The starting design was a 113-residue nanobody set against an RNA-binding protein, or possibly one domain of it.

Target sequence: MELVIKDRLYIPALLPKEGNFRQFNTKKEILRKIEITSEERECVGLKENQETKRIEWDTEKEVPLLIEFTSEEMNYLKQSFEKISDEQLPDDMWTVVEKIYNAIQDGKTE

Starting nanobody: DVQLQASGGGSVQAGGSLRLSCVASQNLDDSYIVGWYRQVPGSQRERVALIFNGLIDYAGSVEGRFTISRDNAKNSIYLQMNNLKPEDSAVYYCRALYNGGYWGQGTQVTVSS

Backbone model:
């Protein structure tokens, strides 16, 4: 699947903060895979706007991350998002969740 | 689970200001989605503001008037509410994502016209 900077900023916050040891390791590998590198941060100018206190970057300069998650990682993501499916969150967070769900469905072969 | 206690509500006239505080039961770091929600009787709770990983989200109805902030050293989040309107009257709750569904008692804000 392809992830943009926004997806990679949102996903870590949408994951549980506790779990068993296997869940912890699965989460850690997901976070490693989606980590925004120092080179990428410099390329897109990722910074905090001092007036608005919001993070900003140049979306025209970003290159989507082409990534594959294992079946265990995809199941962890699915289960994590199901726990928060009743939460009142902004649509752009649900758009990120939807992207991952669509990739799970596209990744299944019958 | 992280539990949060909201305080600082009260009565104020339209155009006034209030500052709400919320203290967490354990350490918060920037990875937690935390924020403020509000509810009027007979309605579902609505999102007011969220803060996470250096990102801030406001509901459209409060953007430009409300400011969310976080002090991780004090395990606290705050909501500065300026230019209050009668439609802002509600019980305000603070909550962290993945908190086991706890809402607490909240704090009442009443804005008179």
């Amino acid at each position: 699947m392809e992830l943009v900077i926004k997806d990679r900023l949102y996903i870590p916050a949408l994951l549980p903060k506790e779990g068993n040891f296997r869940q912890f390791n699965t989460k850690k590998e997901i976070l490693r895979k989606i980590e925004i590198t120092s080179e990428e941060r410099e390329c897109v100018g990722l910074k905090e706007n001092q007036e608005t206190k919001r993070i900003e970057w140049d979306t025209e300069k970003e290159v989507p991350l082409l990534i594959e998650f294992t079946s265990e990682e995809m199941n962890y993501l699915k289960q994590s998002f199901e726990k928060i499916s009743d939460e009142q969150l902004p649509d752009d967070m649900w758009t990120v969740v939807e992207k991952i769900y669509n990739a799970i469905q596209d990744g299944k072969t019958e | 689970d992280v539990q949060l206690q909201a305080s600082g509500g009260g009565s104020v006239q339209a155009g006034g200001s209030l500052r709400l505080s919320c203290v967490a039961s354990q350490n918060l770091d920037d990875s937690y989605i935390v924020g403020w929600y509000r509810q009027v009787p007979g309605s579902q709770r609505e999102r007011v503001a969220l803060i996470f990983n250096g990102l801030i989200d406001y509901a459209g109805s409060v953007e430009g008037r409300f400011t969310i902030s976080r002090d991780n050293a004090k395990n606290s989040i705050y909501l500065q509410m300026n230019n209050l309107k009668p439609e802002d009257s509600a019980v305000y709750y603070c909550r962290a994502l993945y908190n086991g569904g706890y809402w607490g008692q909240g704090t009442q804000v009443t804005v008179s016209s």

Residues are numbered sequentially along each chain, without an antibody numbering scheme. All structures and binding effects described here were computed, and none was measured.

The nanobody's CDR1 lay against target A13 and K17, while CDR2 covered target Y10 and M93 and reached a strand at R54 and I55. CDR3 sat among target residues 14 to 16 and 80 to 87. The framework also took part, meeting the target's Q88 to P90 loop and forming a salt bridge with its R54.

## Mutant 1: G54S

G54S, in CDR2, was inferior by the score. The glycine had only grazed target K53, R54 and I55, whereas serine packed and hydrogen-bonded against target E48. That gain does not explain the decline, but the loop may need glycine's backbone freedom.

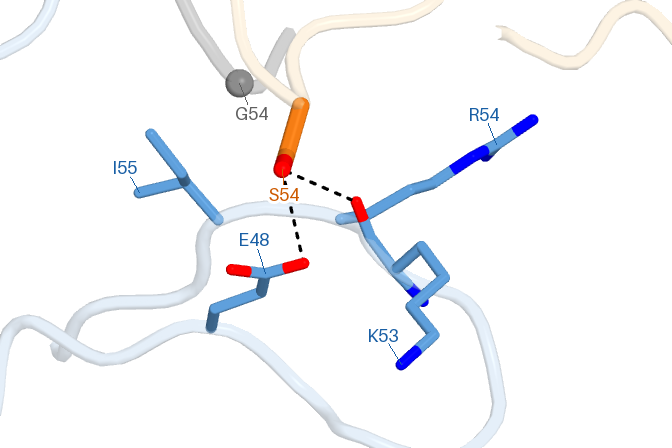
G54S near target E48, K53, R54 and I55, with the old side chain gray, the new one orange and target residues blue. Throughout, dashed lines are the polar contacts of just the one model drawn; only those that persist from model to model count as bonds in the text.

## Mutant 2: L97N

The CDR3 mutation L97N left predicted affinity about level. Leucine's packing on target I84 and E87 gave way to a hydrogen bond with the backbone of target A13. Together with shifts at neighboring residues, that bond may have offset the lost packing.

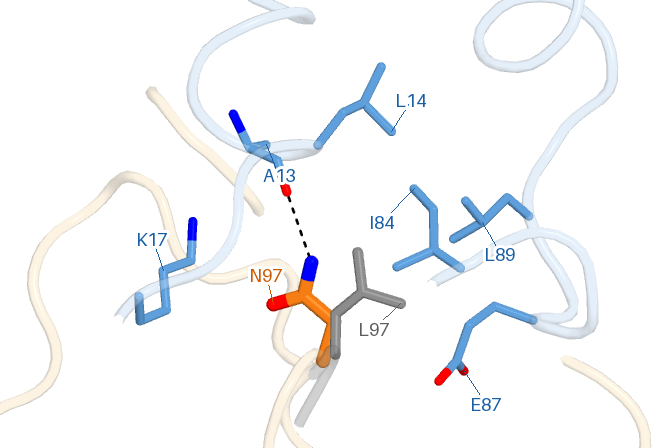
L97N with target A13, I84 and E87.

## Mutant 3: G54E

G54E was expected to reduce affinity. Where glycine had made little contact, glutamate formed a salt bridge with target R41, packed on target I55 and shared a backbone hydrogen bond with it. Two replacements had now added contacts yet fared worse, suggesting that a side chain here strains the loop.

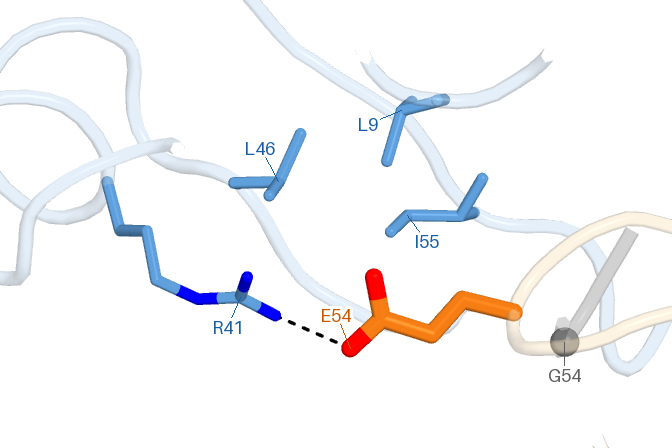
G54E with target R41 and I55.

## Mutant 4: F52L

By the score, F52L in CDR2 was inferior to the parent sequence. Phenylalanine had spanned target Y10, A13 and M93, and leucine reached only the first two. Binder E63 also lost its salt bridge to target R54. A broad, flat ring probably fits this helical surface better.

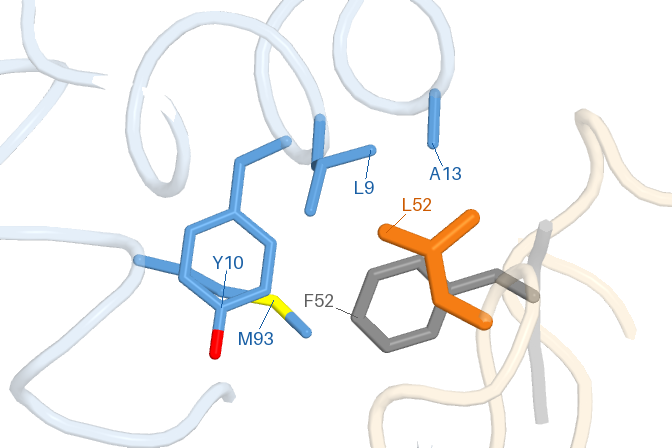
F52L with target Y10, A13 and M93.

## Mutant 5: Y98F

Y98F, in CDR3, made little difference to the score. Tyrosine had hydrogen-bonded to the backbone of target L14 and S80 while packing on L14, L15, P16, K83 and I84. Phenylalanine lost both bonds and the K83 contact, kept the rest and added target K17. The ring seemed to matter more than its hydroxyl.

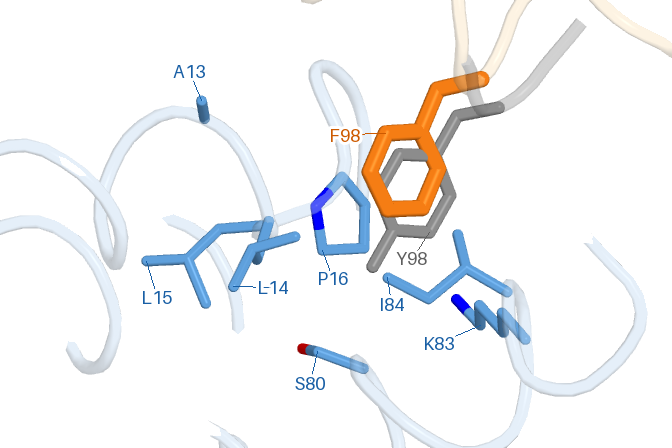
Y98F with target L14, L15, P16, S80, K83 and I84.

## Mutant 6: S31Q

Predicted affinity held steady with S31Q in CDR1. Serine's backbone hydrogen bond to target K17 disappeared, and glutamine merely brushed target P12, A13 and K17. Binder I33 picked up target L14, while the salt bridge from binder E63 was lost, apparently at little net cost.

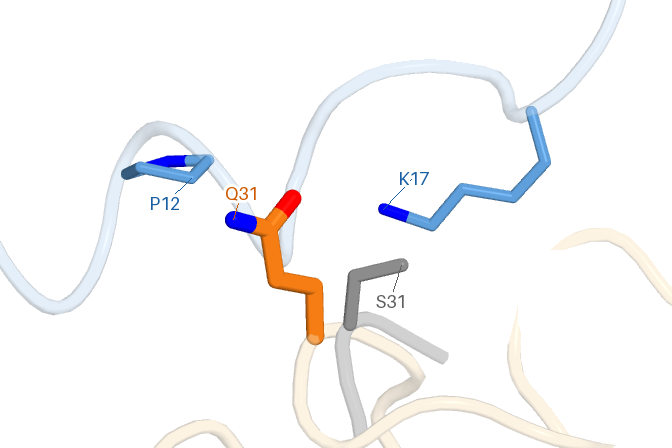
S31Q with target P12 and K17.

## Mutant 7: I33W

The CDR1 mutation I33W was expected to reduce affinity. Tryptophan kept isoleucine's packing on target A13 and M93 and extended it to L89 and P90. The added contacts leave the result unexplained, though the large ring may have crowded a space suited to isoleucine.

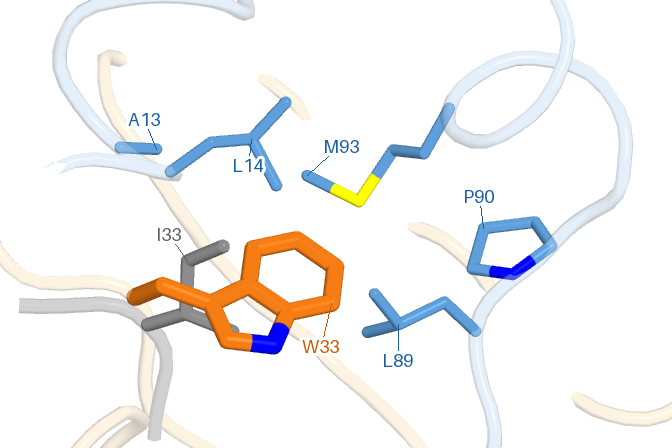
I33W with target A13, L89, P90 and M93.

## Mutant 8: Y32F

Y32F, also in CDR1, was comparable to the parent sequence by the score. Both rings packed on target K17, so the tyrosine hydroxyl appeared to contribute little.

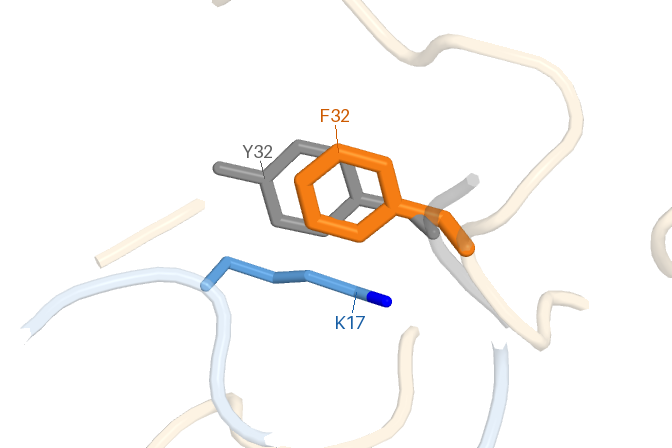
Y32F with target K17.

## Mutant 9: R95P

No clear change in affinity was predicted for R95P in CDR3. Arginine had formed a salt bridge with target E87, and proline made no lasting contact, although binder S31 gained a hydrogen bond to target K17. The bridge may have been worth little, as is common for charge pairs exposed to water.

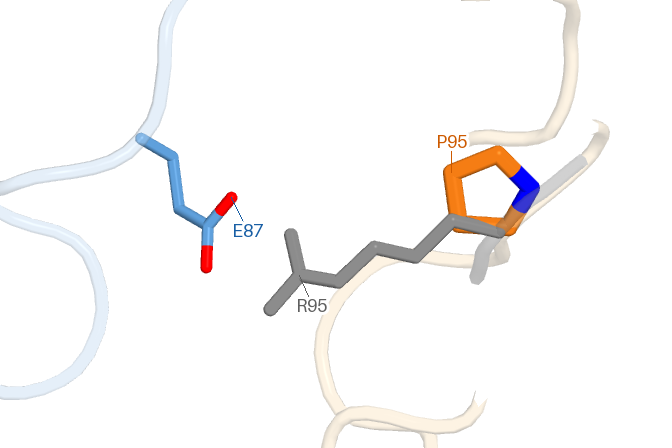
R95P with target E87.

## Mutant 10: Y32W

Y32W was superior by the score and became the parent sequence. Like tyrosine, tryptophan packed on target K17, so no new partner accounts for the gain. Its larger ring system may cover more of the lysine's hydrocarbon stem, or interact better with its positive charge, than a single ring does.

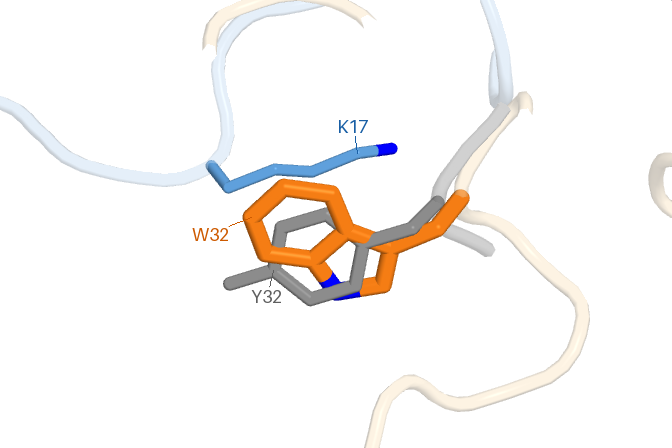
Y32W with target K17.

## Mutant 11: Y98V

A reduction in affinity was expected from Y98V. Valine touched only target P16 and K17, giving up tyrosine's hydrogen bonds and most of its packing, and binder L97 lost contact with target I84. Valine was presumably too short to fill the space that either aromatic ring had occupied.

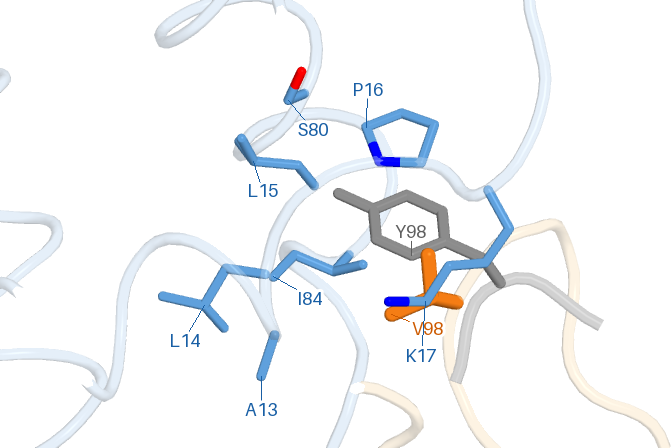
Y98V with target L14, P16, K17, S80 and I84.

## Mutant 12: L55I

L55I, in CDR2, was expected to enhance affinity and joined Y32W in the parent sequence. The leucine had packed on target L9, Y10 and I55, and isoleucine kept only the last two. Binder Y58 also drew away from target R54. These losses cannot explain an improvement, but isoleucine's branch near the backbone may have steadied the loop.

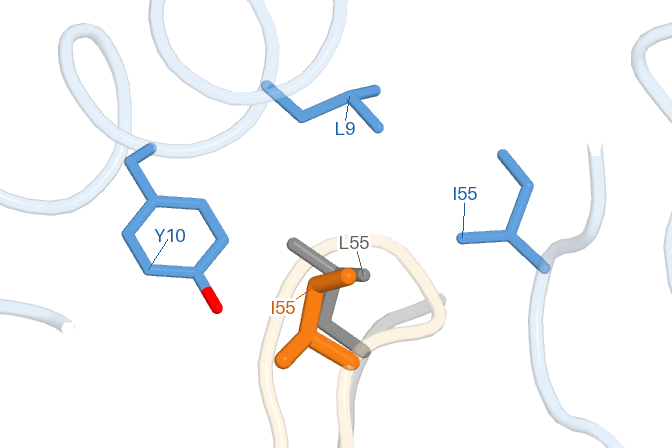
Binder mutation L55I with target L9, Y10 and I55.

## Mutant 13: F52L

Made on the updated parent sequence, F52L was again inferior by the score. This time leucine kept all of phenylalanine's partners, target Y10, A13 and M93, and binder I55 gained target L9. Losing M93 therefore could not explain both results, and the ring's shape and area seemed the likelier reason.

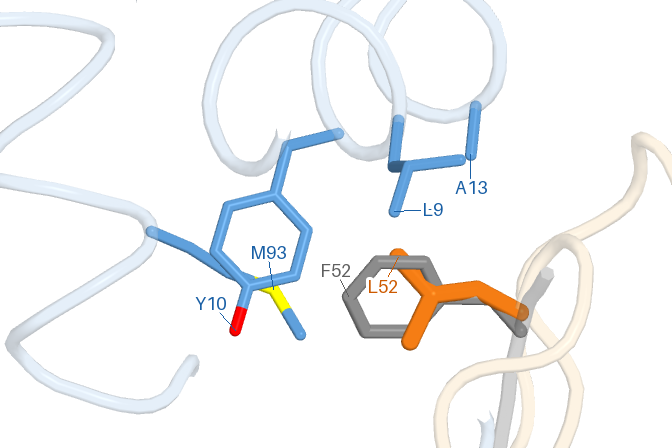
F52L with target L9, Y10, A13 and M93.

## Mutant 14: L50E

L50E, in CDR2, was expected to reduce affinity sharply. Leucine had only lightly touched target L89, P90 and M93. The mutant could not be placed reliably on the target, so its contacts are unknown. A charge beside this nonpolar patch would plausibly be costly to strip of water.

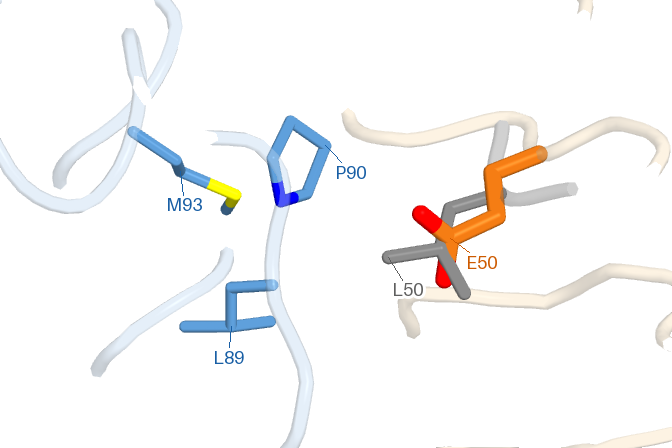
L50E with target L89, P90 and M93.

## Mutant 15: S31L

S31L proved superior by the score and was carried into the parent sequence. Leucine preserved serine's backbone hydrogen bond to target K17 and added packing on target P12, while binder I56 gained contact with target K53. A nonpolar side chain likely suited the proline ring better than the polar glutamine had.

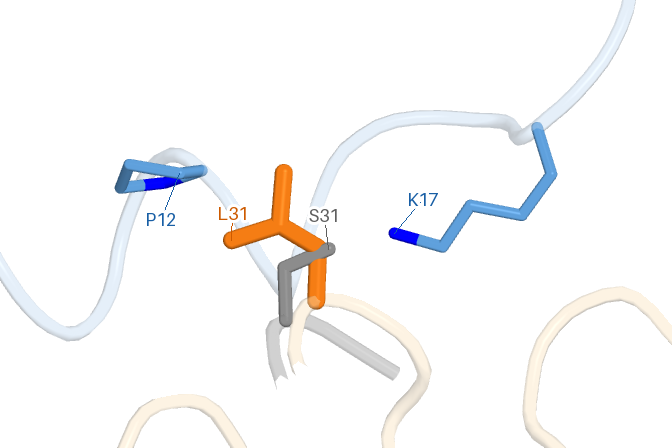
S31L with target P12 and K17.

## Mutant 16: Y98E

The Y98E mutant was inferior by the score. Tyrosine's packing and hydrogen bonds all vanished, leaving glutamate in faint contact with target E87, a like charge. As with valine, the loss of a ring in this largely nonpolar site was the probable cause.

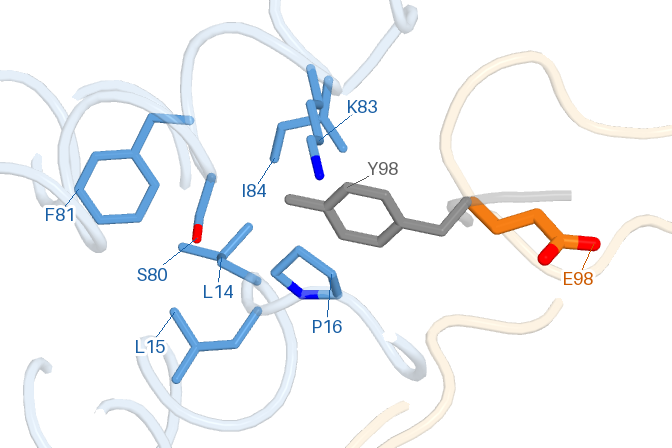
Y98E with target L14, L15, P16, S80, K83 and I84.

## Mutant 17: D57W

By the score, D57W in CDR2 was far inferior. Both side chains packed on target P90, and binder R47 and L50 gained contacts nearby. However, binder Y98 lost its hydrogen bond to target S80 and its packing on K83. The bulky ring may have shifted the nanobody, though these changes hardly explain so large a drop.

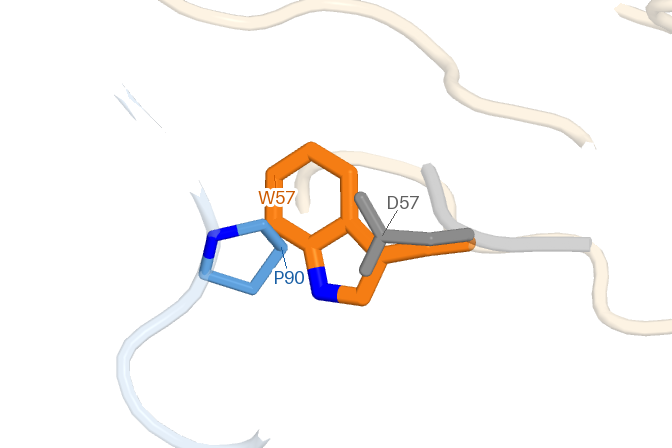
D57W with target P90.

## Mutant 18: L97K

A large reduction in affinity was expected for L97K. Lysine kept leucine's packing on target E87 but formed no salt bridge and lost target I84. Despite a few gains elsewhere, binder Y98 let go of target L14, and binder L31 lost its backbone hydrogen bond to target K17. Since neutral asparagine had been tolerated earlier, lysine's charge or length was probably the trouble.

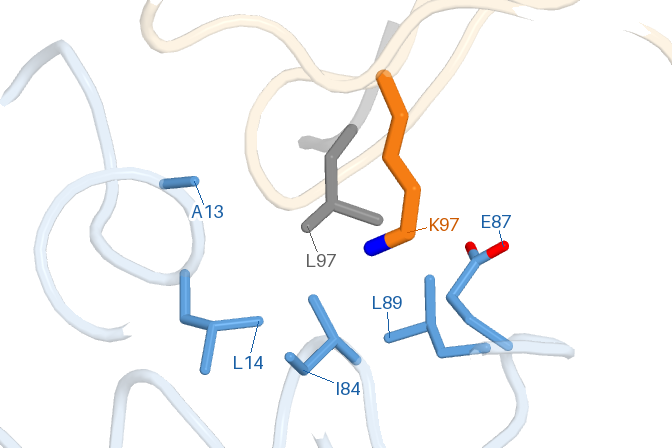
L97K with target L14, I84 and E87.

## The final design

The best design combined S31L, Y32W and L55I. It was far superior to the starting design by the score, and its interface was predicted with confidence.

Final nanobody: DVQLQASGGGSVQAGGSLRLSCVASQNLDDLWIVGWYRQVPGSQRERVALIFNGIIDYAGSVEGRFTISRDNAKNSIYLQMNNLKPEDSAVYYCRALYNGGYWGQGTQVTVSS

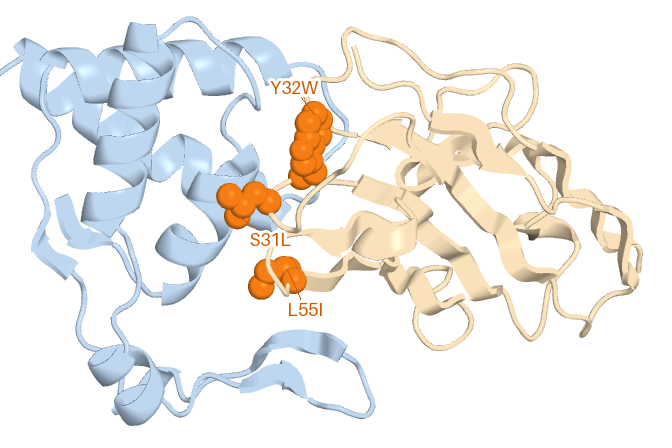
The final complex, with the target pale blue, the binder pale orange and side chains that differ from the start as orange spheres.

## What this target wants

The predictions favored an interface built on well-fitted nonpolar side chains. Binder position 98 needed an aromatic ring, tyrosine or phenylalanine, between target L14 to P16 and I84. Position 52 preferred phenylalanine over leucine against target Y10, A13 and M93, with a compact isoleucine at 33 sharing that surface. The gains came from leucine at 31 on target P12, tryptophan at 32 on target K17, and isoleucine at 55 on target Y10 and I55.

Individual polar contacts appeared less important, since the hydroxyl of binder Y98 and the salt bridge from binder R95 could each be removed with little predicted effect.

The predictions argued for keeping glycine at binder position 54, and against glutamate at 50 or 98, valine at 98, lysine at 97 and tryptophan at 33 or 57. Extra contacts were a poor guide on their own, because several mutants gained them and were still expected to bind more weakly.